The target is SecB from Lacticaseibacillus, a chaperone involved in protein export. The site is a helical face with neighbouring strands, where hydrophobic side chains lie between arginines.

Target sequence: MKNEKKSAKPVISLQAYTIENLQYTLDKHVSESIPVGFHLKPSVAITDDLYHGKLVLDVSLKIGSESINTENNAESKAILITISAFFDVSDDLNDRDEIGRILTVNGTAILFPYVRSTISMVTGLDSAQTVLLPTIRTTDLFSEHSIEI

Starting minibinder, 75 residues: SNYDEYVELKLRLPLSENRELYAFYDKDEGYVLVILAVKEEGEYGIRYELYFPVIDVESEEEADRVVAEIERRLQ

Co-folded model of the target and the binder:
């Protein structure tokens, strides 16, 4: 059962991606401009012929006051990442709104490992003596909305 | 070329007119990624806001159990 062969071509195919911007900073002007927790804002663009799509992910992570060694949220480290990704769109799709949904949702799922890896790599640069522990928690992912589980 | 063979959509569950929940199993990474997609209609078209928990799993069988539990709790 787990060896099921897909009989249909994929709805989108990742061709390339690039990190457009990466910041890891204590700068208060940056940290005050972003919400606490992990946030990911997708933006999509689709060519007029519907064969190609672009997904831009704007990612932010800011550790809140839950840090065990800091009492000041203004000193929390912030991570900002912008990733651009380019997809081929299946010629079976002809509804621009559906393509936009698929690029946003499926495209983000495809890129998510790279987001995790980048955050892990960047936060791993800090010393083990930093008591500000950069964690991505399920609850932090829902800072604006909750999924009832 | 890359396509979505590494990431399998296990669940697409409508929650309301503008909210859908998706569960993807990422075989190479060994997790279930749950995406809450909130559709917003604006002046310049339809956009989605996304919300994520990540649930590590050791196998597709565990992924299937996790997905079934999510669906059961939300049904």
């Amino acid at each position: 059962m787990k060896n099921e062969k897909k009989s249909a071509k994929p709805v989108i195919s990742l061709q390339a991606y690039t990190i457009e911007n990466l910041q890891y900073t204590l700068d208060k002007h940056v940290s005050e401009s972003i919400p606490v927790g992990f946030h990911l804002k997708p933006s999509v663009a689709i060519t007029d012929d519907l064969y190609h799509g672009k997904l831009v992910l704007d990612v932010s992570l800011k550790i809140g006051s839950e840090s065990i060694n800091t009492e000041n949220n203004a000193e929390s480290k912030a991570i900002l990442i912008t990733i651009s990704a380019f997809f081929d769109v299946s010629d079976d799709l002809n509804d621009r709104d559906e393509i936009g949904r698929i690029l946003t949702v499926n495209g983000t799922a495809i890129l998510f490992p790279y987001v995790r890896s980048t955050i892990s790599m960047v936060t791993g640069l800090d010393s083990a003596q930093t008591v500000l522990l950069p964690t991505i928690r399920t609850t932090d992912l829902f800072s604006e909305h909750s999924i009832e589980i | 070329s890359n396509y979505d063979e590494y990431v399998e959509l296990k669940l697409r569950l409508p929650l309301s007119e503008n909210r859908e929940l998706y569960a993807f199993y990422d075989k190479d990474e060994g997790y279930v990624l749950v995406i809450l997609a909130v559709k917003e209609e604006g002046e310049y078209g339809i956009r989605y806001e996304l919300y994520f928990p990540v649930i590590d799993v050791e196998s597709e069988e565990e992924a299937d159990r996790v997905v079934a539990e999510i669906e059961r709790r939300l049904q």

All structures and binding outcomes here are computer predictions, not measurements. Each trial is made on the best design so far, called the reference, and compared with it. Edited positions always belong to the binder.

Trial 1 makes Y to L at position 22 and E to Q at position 61, and predicted binding is reduced. On strand 2, the tyrosine rests against target V105 and hydrogen-bonds to target R101. Leucine keeps only the V105 contact, and the binder shifts. Position 61, in the helix, has no lasting contact either way, so losing the ring is the likelier cause, though the pairing leaves that unproven.

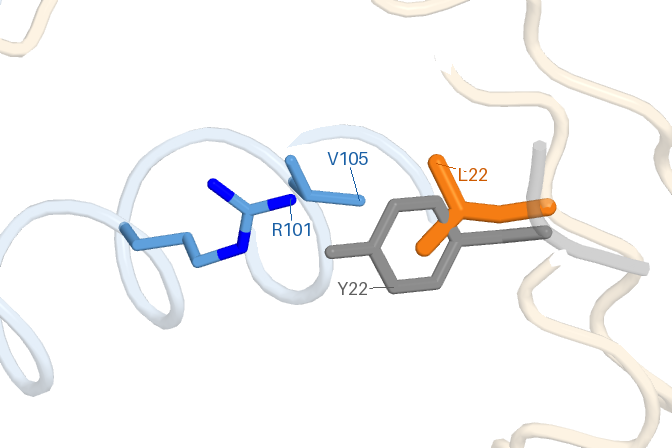
Y to L at position 22 near target R101 and V105, with the old side chain gray, the new one orange and target residues blue. Throughout, dashed lines are the polar contacts of just the one model drawn; the text counts only contacts that most of the models share.

Trial 2 combines Y to P at position 3 with F to V at position 52, and predicted affinity is higher. The loop tyrosine only grazes target S13 and L14, and proline makes no steady contact. On strand 4, valine keeps target F112 but gives up L40 and T108, while binder V54 and I55 gain contacts with target T135 and I136. A smaller side chain may let the strand settle better, but neither edit is isolated. Both are carried forward.

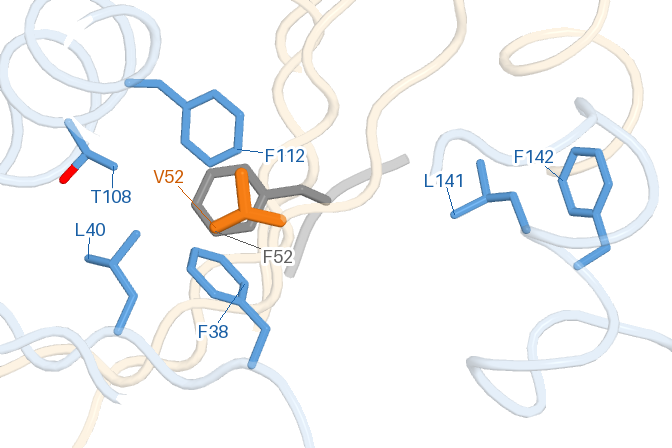
F to V at position 52, with target F38, L40, T108 and F112.

Trial 3, D to E at position 4, improves predicted binding. Aspartate in this loop just brushes target P10. Glutamate lies against target P10, S13 and I110, and hydrogen-bonds to S13 and the backbone of L14. The charge is the same, so the extra methylene probably supplies the reach these partners require. This design becomes the reference.

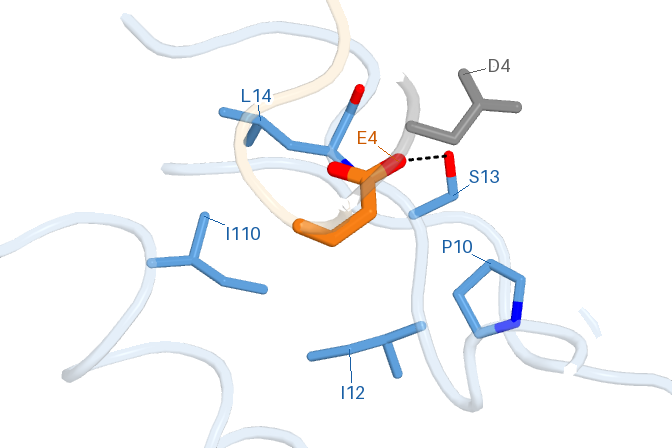
D to E at position 4, with target P10, S13, L14 and I110.

Trial 4 pairs E to D at position 4 with V to P at position 54, and predicted affinity is much lower. Aspartate retains only target P10, and the binder moves. Proline preserves the contacts with target F112 and T135 and a backbone hydrogen bond to I136. Undoing the previous gain presumably hurts, and proline, which generally suits strands poorly, may add strain.

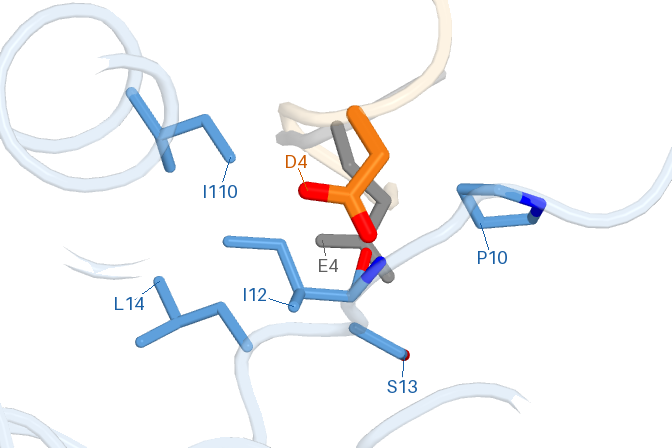
E to D at position 4, with target P10, S13, L14 and I110.

Trial 5 brings L to Y at position 15 and Y to K at position 22, and predicted binding is greatly reduced. The new tyrosine on strand 1 hardly reaches target R101. Lysine still touches target V105 and hydrogen-bonds to N106 instead of R101. Replacing an aromatic ring with a positive charge near an arginine is plausibly unfavorable, although position 15 may share the blame.

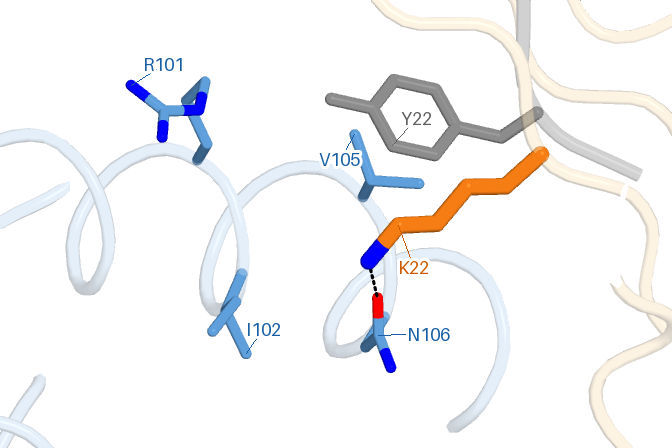
Y to K at position 22, with target R101, V105 and N106.

In trial 6, E to D at position 69 and L to P at position 74 lower predicted affinity. Both helix positions lose their partners: target T138 for the glutamate, and target F142 and I149 for the leucine. Shorter reach could explain this, as could a weakened helix, since both new residues are poorer helix formers.

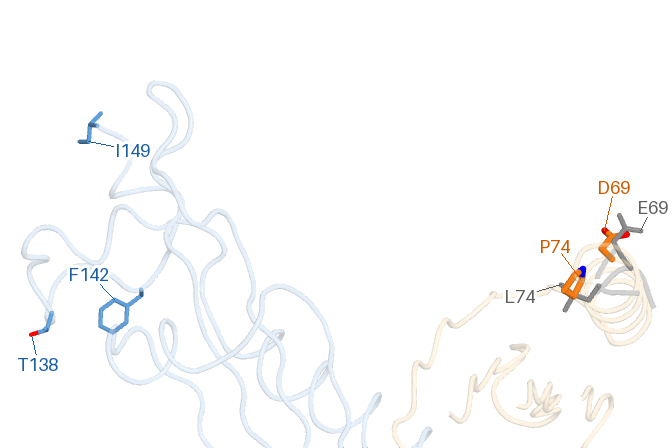
L to P at position 74 and E to D at position 69, with target T138, F142 and I149.

Trial 7 makes D to G at position 26 and P to A at position 53, and predicted binding is improved. Strand 2 loses a faint touch on target P113, and strand 4 loses the proline's contacts with target I136 and L141. Neither new residue holds a contact, but binder V52 now meets target F38 and L40. Removing proline may relax the strand, though the glycine could also contribute. Both edits join the reference.

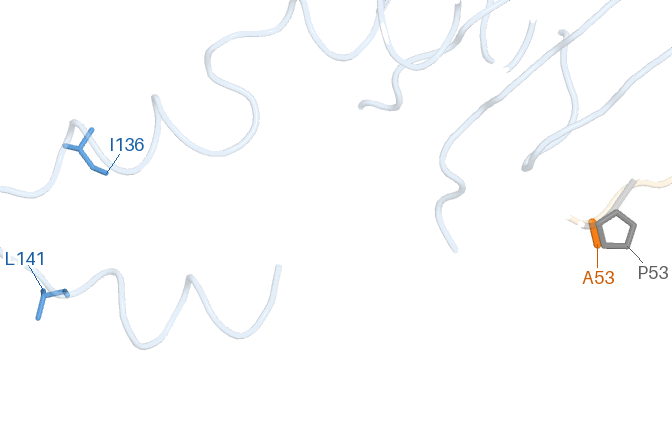
P to A at position 53, with target I136 and L141.

With E to V at position 4 and L to M at position 50, trial 8 has lower predicted affinity. Valine touches only target I110, and its side chain cannot hydrogen-bond. Methionine on strand 4 keeps leucine's partners, target P42, T104 and T108, while the binder shifts. The lost polar contacts are the more visible explanation, but a cost from methionine is not excluded.

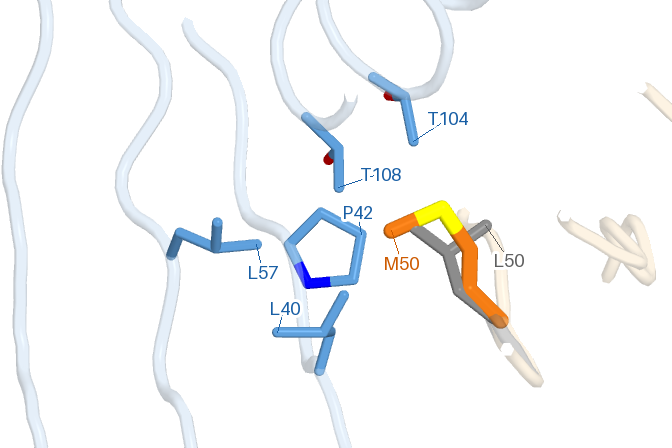
L to M at position 50, with target P42, T104 and T108.

Trial 9, P to T at position 3, leaves predicted binding essentially unchanged. Proline's contacts with target L14 and Y114 disappear, but the binder repositions and its Y6 picks up target I110 and P113, perhaps compensating. The reference keeps proline.

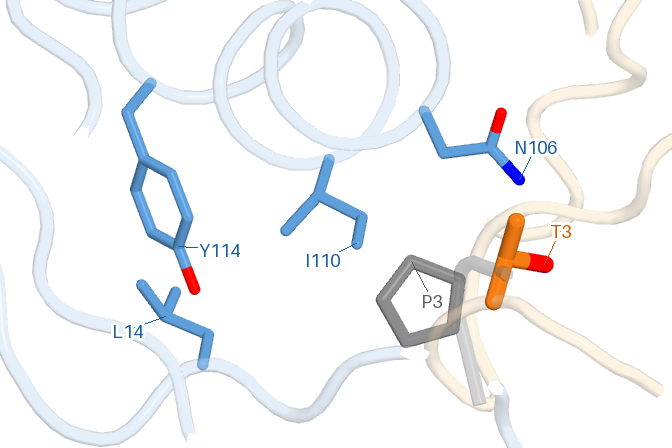
P to T at position 3, with target L14, I110 and Y114.

Trial 10 makes Y to F at position 22, and predicted affinity is about the same. Phenylalanine stays against target V105 without the hydrogen bond to R101. The hydroxyl therefore looks dispensable, and the leucine and lysine results suggest that the ring matters more. Tyrosine stays in the reference.

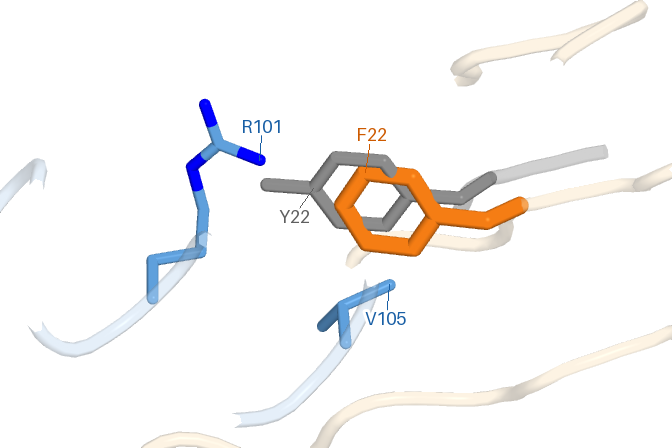
Y to F at position 22, with target R101 and V105.

In trial 11, L to Y at position 33 sharply reduces predicted binding. Leucine on strand 3 sits against target A109 and F112. The variant cannot be placed reliably on the target, so its contacts are unknown. A larger ring with a polar tip may simply not fit this hydrophobic spot.

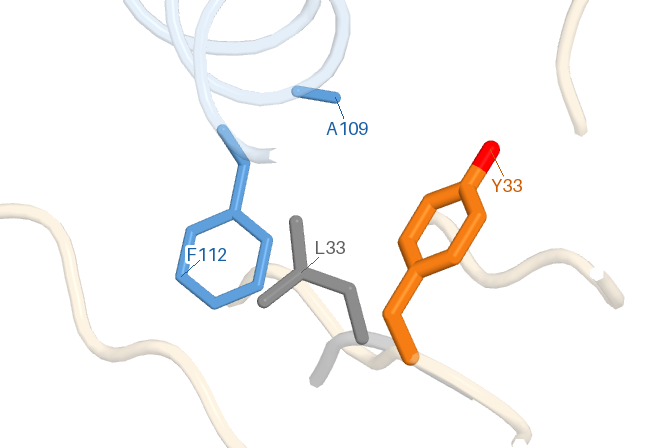
L to Y at position 33, overlaid on the reference's pose, with target A109 and F112.

Trial 12 combines E to T at position 8 with G to D at position 42, and predicted binding holds roughly level. These positions, on strand 1 and in a loop, have no persistent target contact before or after. Neither edit is kept.

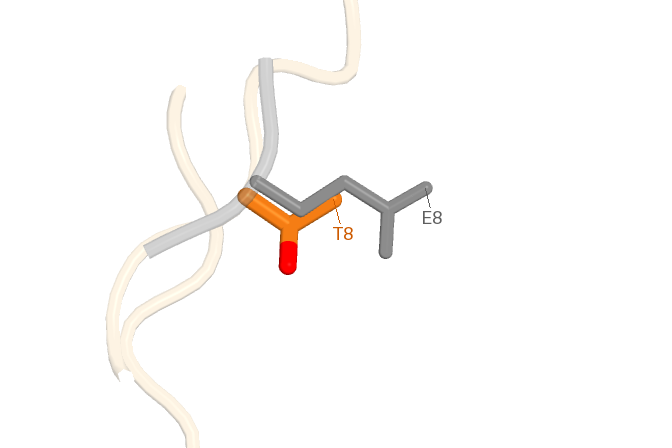
E to T at position 8, with no target residue near enough to draw.

Trial 13, L to F at position 50, gives far lower predicted affinity. Phenylalanine keeps target P42, T104 and T108, adds L40 and V105, and forms a backbone hydrogen bond with L40. However, the binder shifts, and its I46 and Y48 lose target D97 and R101, respectively. The bulkier ring seems to displace its strand neighbours, so added local contact can come at a net cost.

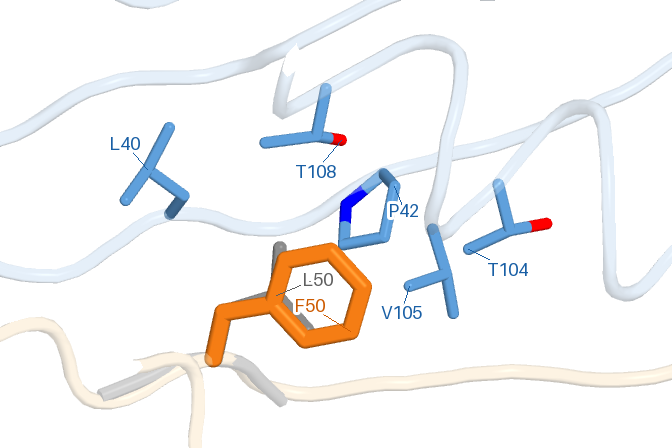
L to F at position 50, with target L40, P42, T104, V105 and T108.

Trial 14 pairs E to N at position 4 with V to F at position 52, and predicted binding is reduced. Asparagine preserves the hydrogen bonds to target S13 and L14 but no longer rests on P10 or I110. Phenylalanine adds target T108 to valine's F38 and L40. Either edit could be responsible, as earlier trials point toward length at position 4 and less bulk at 52.

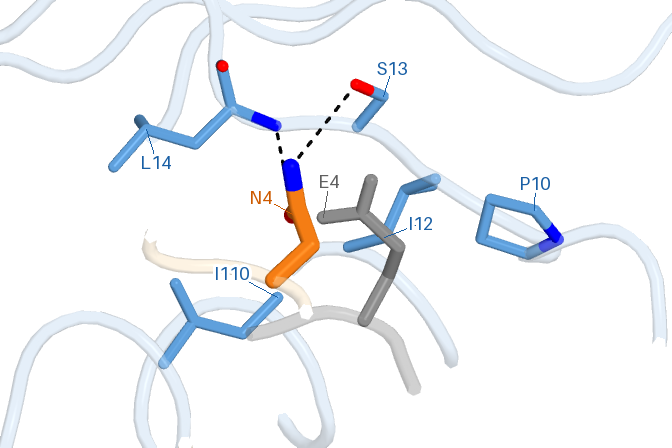
E to N at position 4, with target P10, S13, L14 and I110.

In trial 15, R to E at position 47 leaves predicted affinity about where it was. The arginine on strand 4 lies near target K41, a like charge. Glutamate removes that pairing and the binder shifts, but no steady salt bridge forms, suggesting that this charge matters little. The edit is not kept.

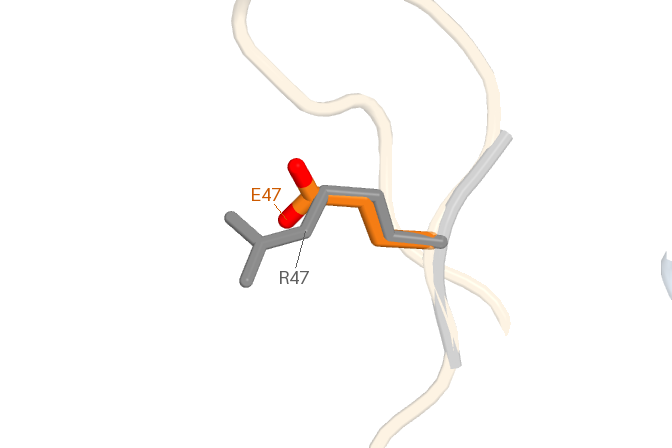
R to E at position 47, with no target residue near enough to draw.

Trial 16 makes F to L at position 24 and Y to W at position 31, and predicted binding is strongly reduced. Leucine on strand 2 retains target V105, N106 and A109, while tryptophan on strand 3 extends from target F112 to A109 and P113. The binder moves, and its E4 loses target S13. Redistributing bulk across the sheet may unseat that loop, but the two edits cannot be separated.

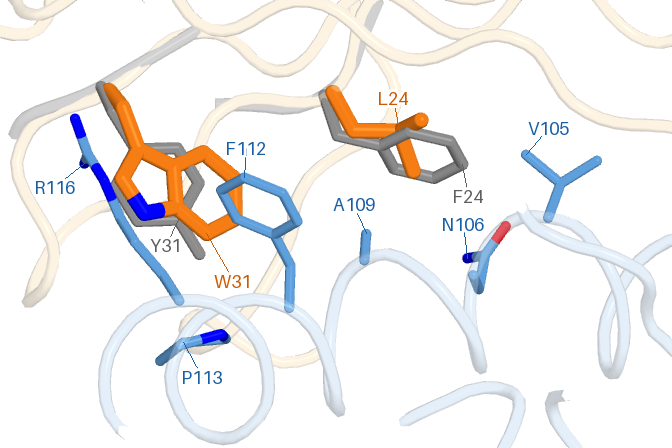
F to L at position 24 and Y to W at position 31, with target V105, N106, A109, F112 and P113.

The best design overall comes from trial 7: SNPEEYVELKLRLPLSENRELYAFYGKDEGYVLVILAVKEEGEYGIRYELYVAVIDVESEEEADRVVAEIERRLQ

It carries Y to P at position 3, D to E at position 4, D to G at position 26, F to V at position 52 and P to A at position 53. Its predicted binding is greatly improved over the start, and its interface is modelled with confidence.

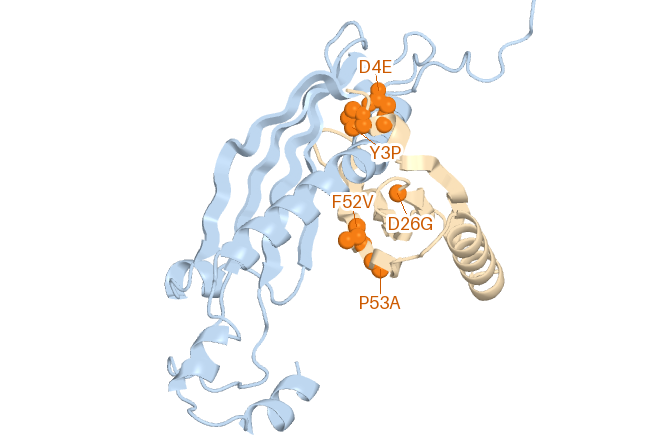
The final complex, with the target pale blue, the binder pale orange and side chains that differ from the start as orange spheres.

The predictions favor a sheet with closely sized hydrophobic side chains against the target's helical face. That means leucine at binder position 33 against target A109 and F112, leucine at 50 against P42, T104 and T108, and tyrosine or phenylalanine at 22 over V105. Paired edits also support, less directly, binder F24, Y31, a compact V52 and no proline at 53 or 54.

At the edge, they favor glutamate at position 4, long enough to lie against target P10 and I110 while hydrogen-bonding to S13 and L14. Binder Y48 against target R101 and T104, and the salt bridge from binder D56 to target R116, belong to the interface but are untested. The clearest things to avoid are aromatic bulk at 33 or 50 and a shorter side chain at 4, with weaker evidence against lysine at 22 and proline in the helix.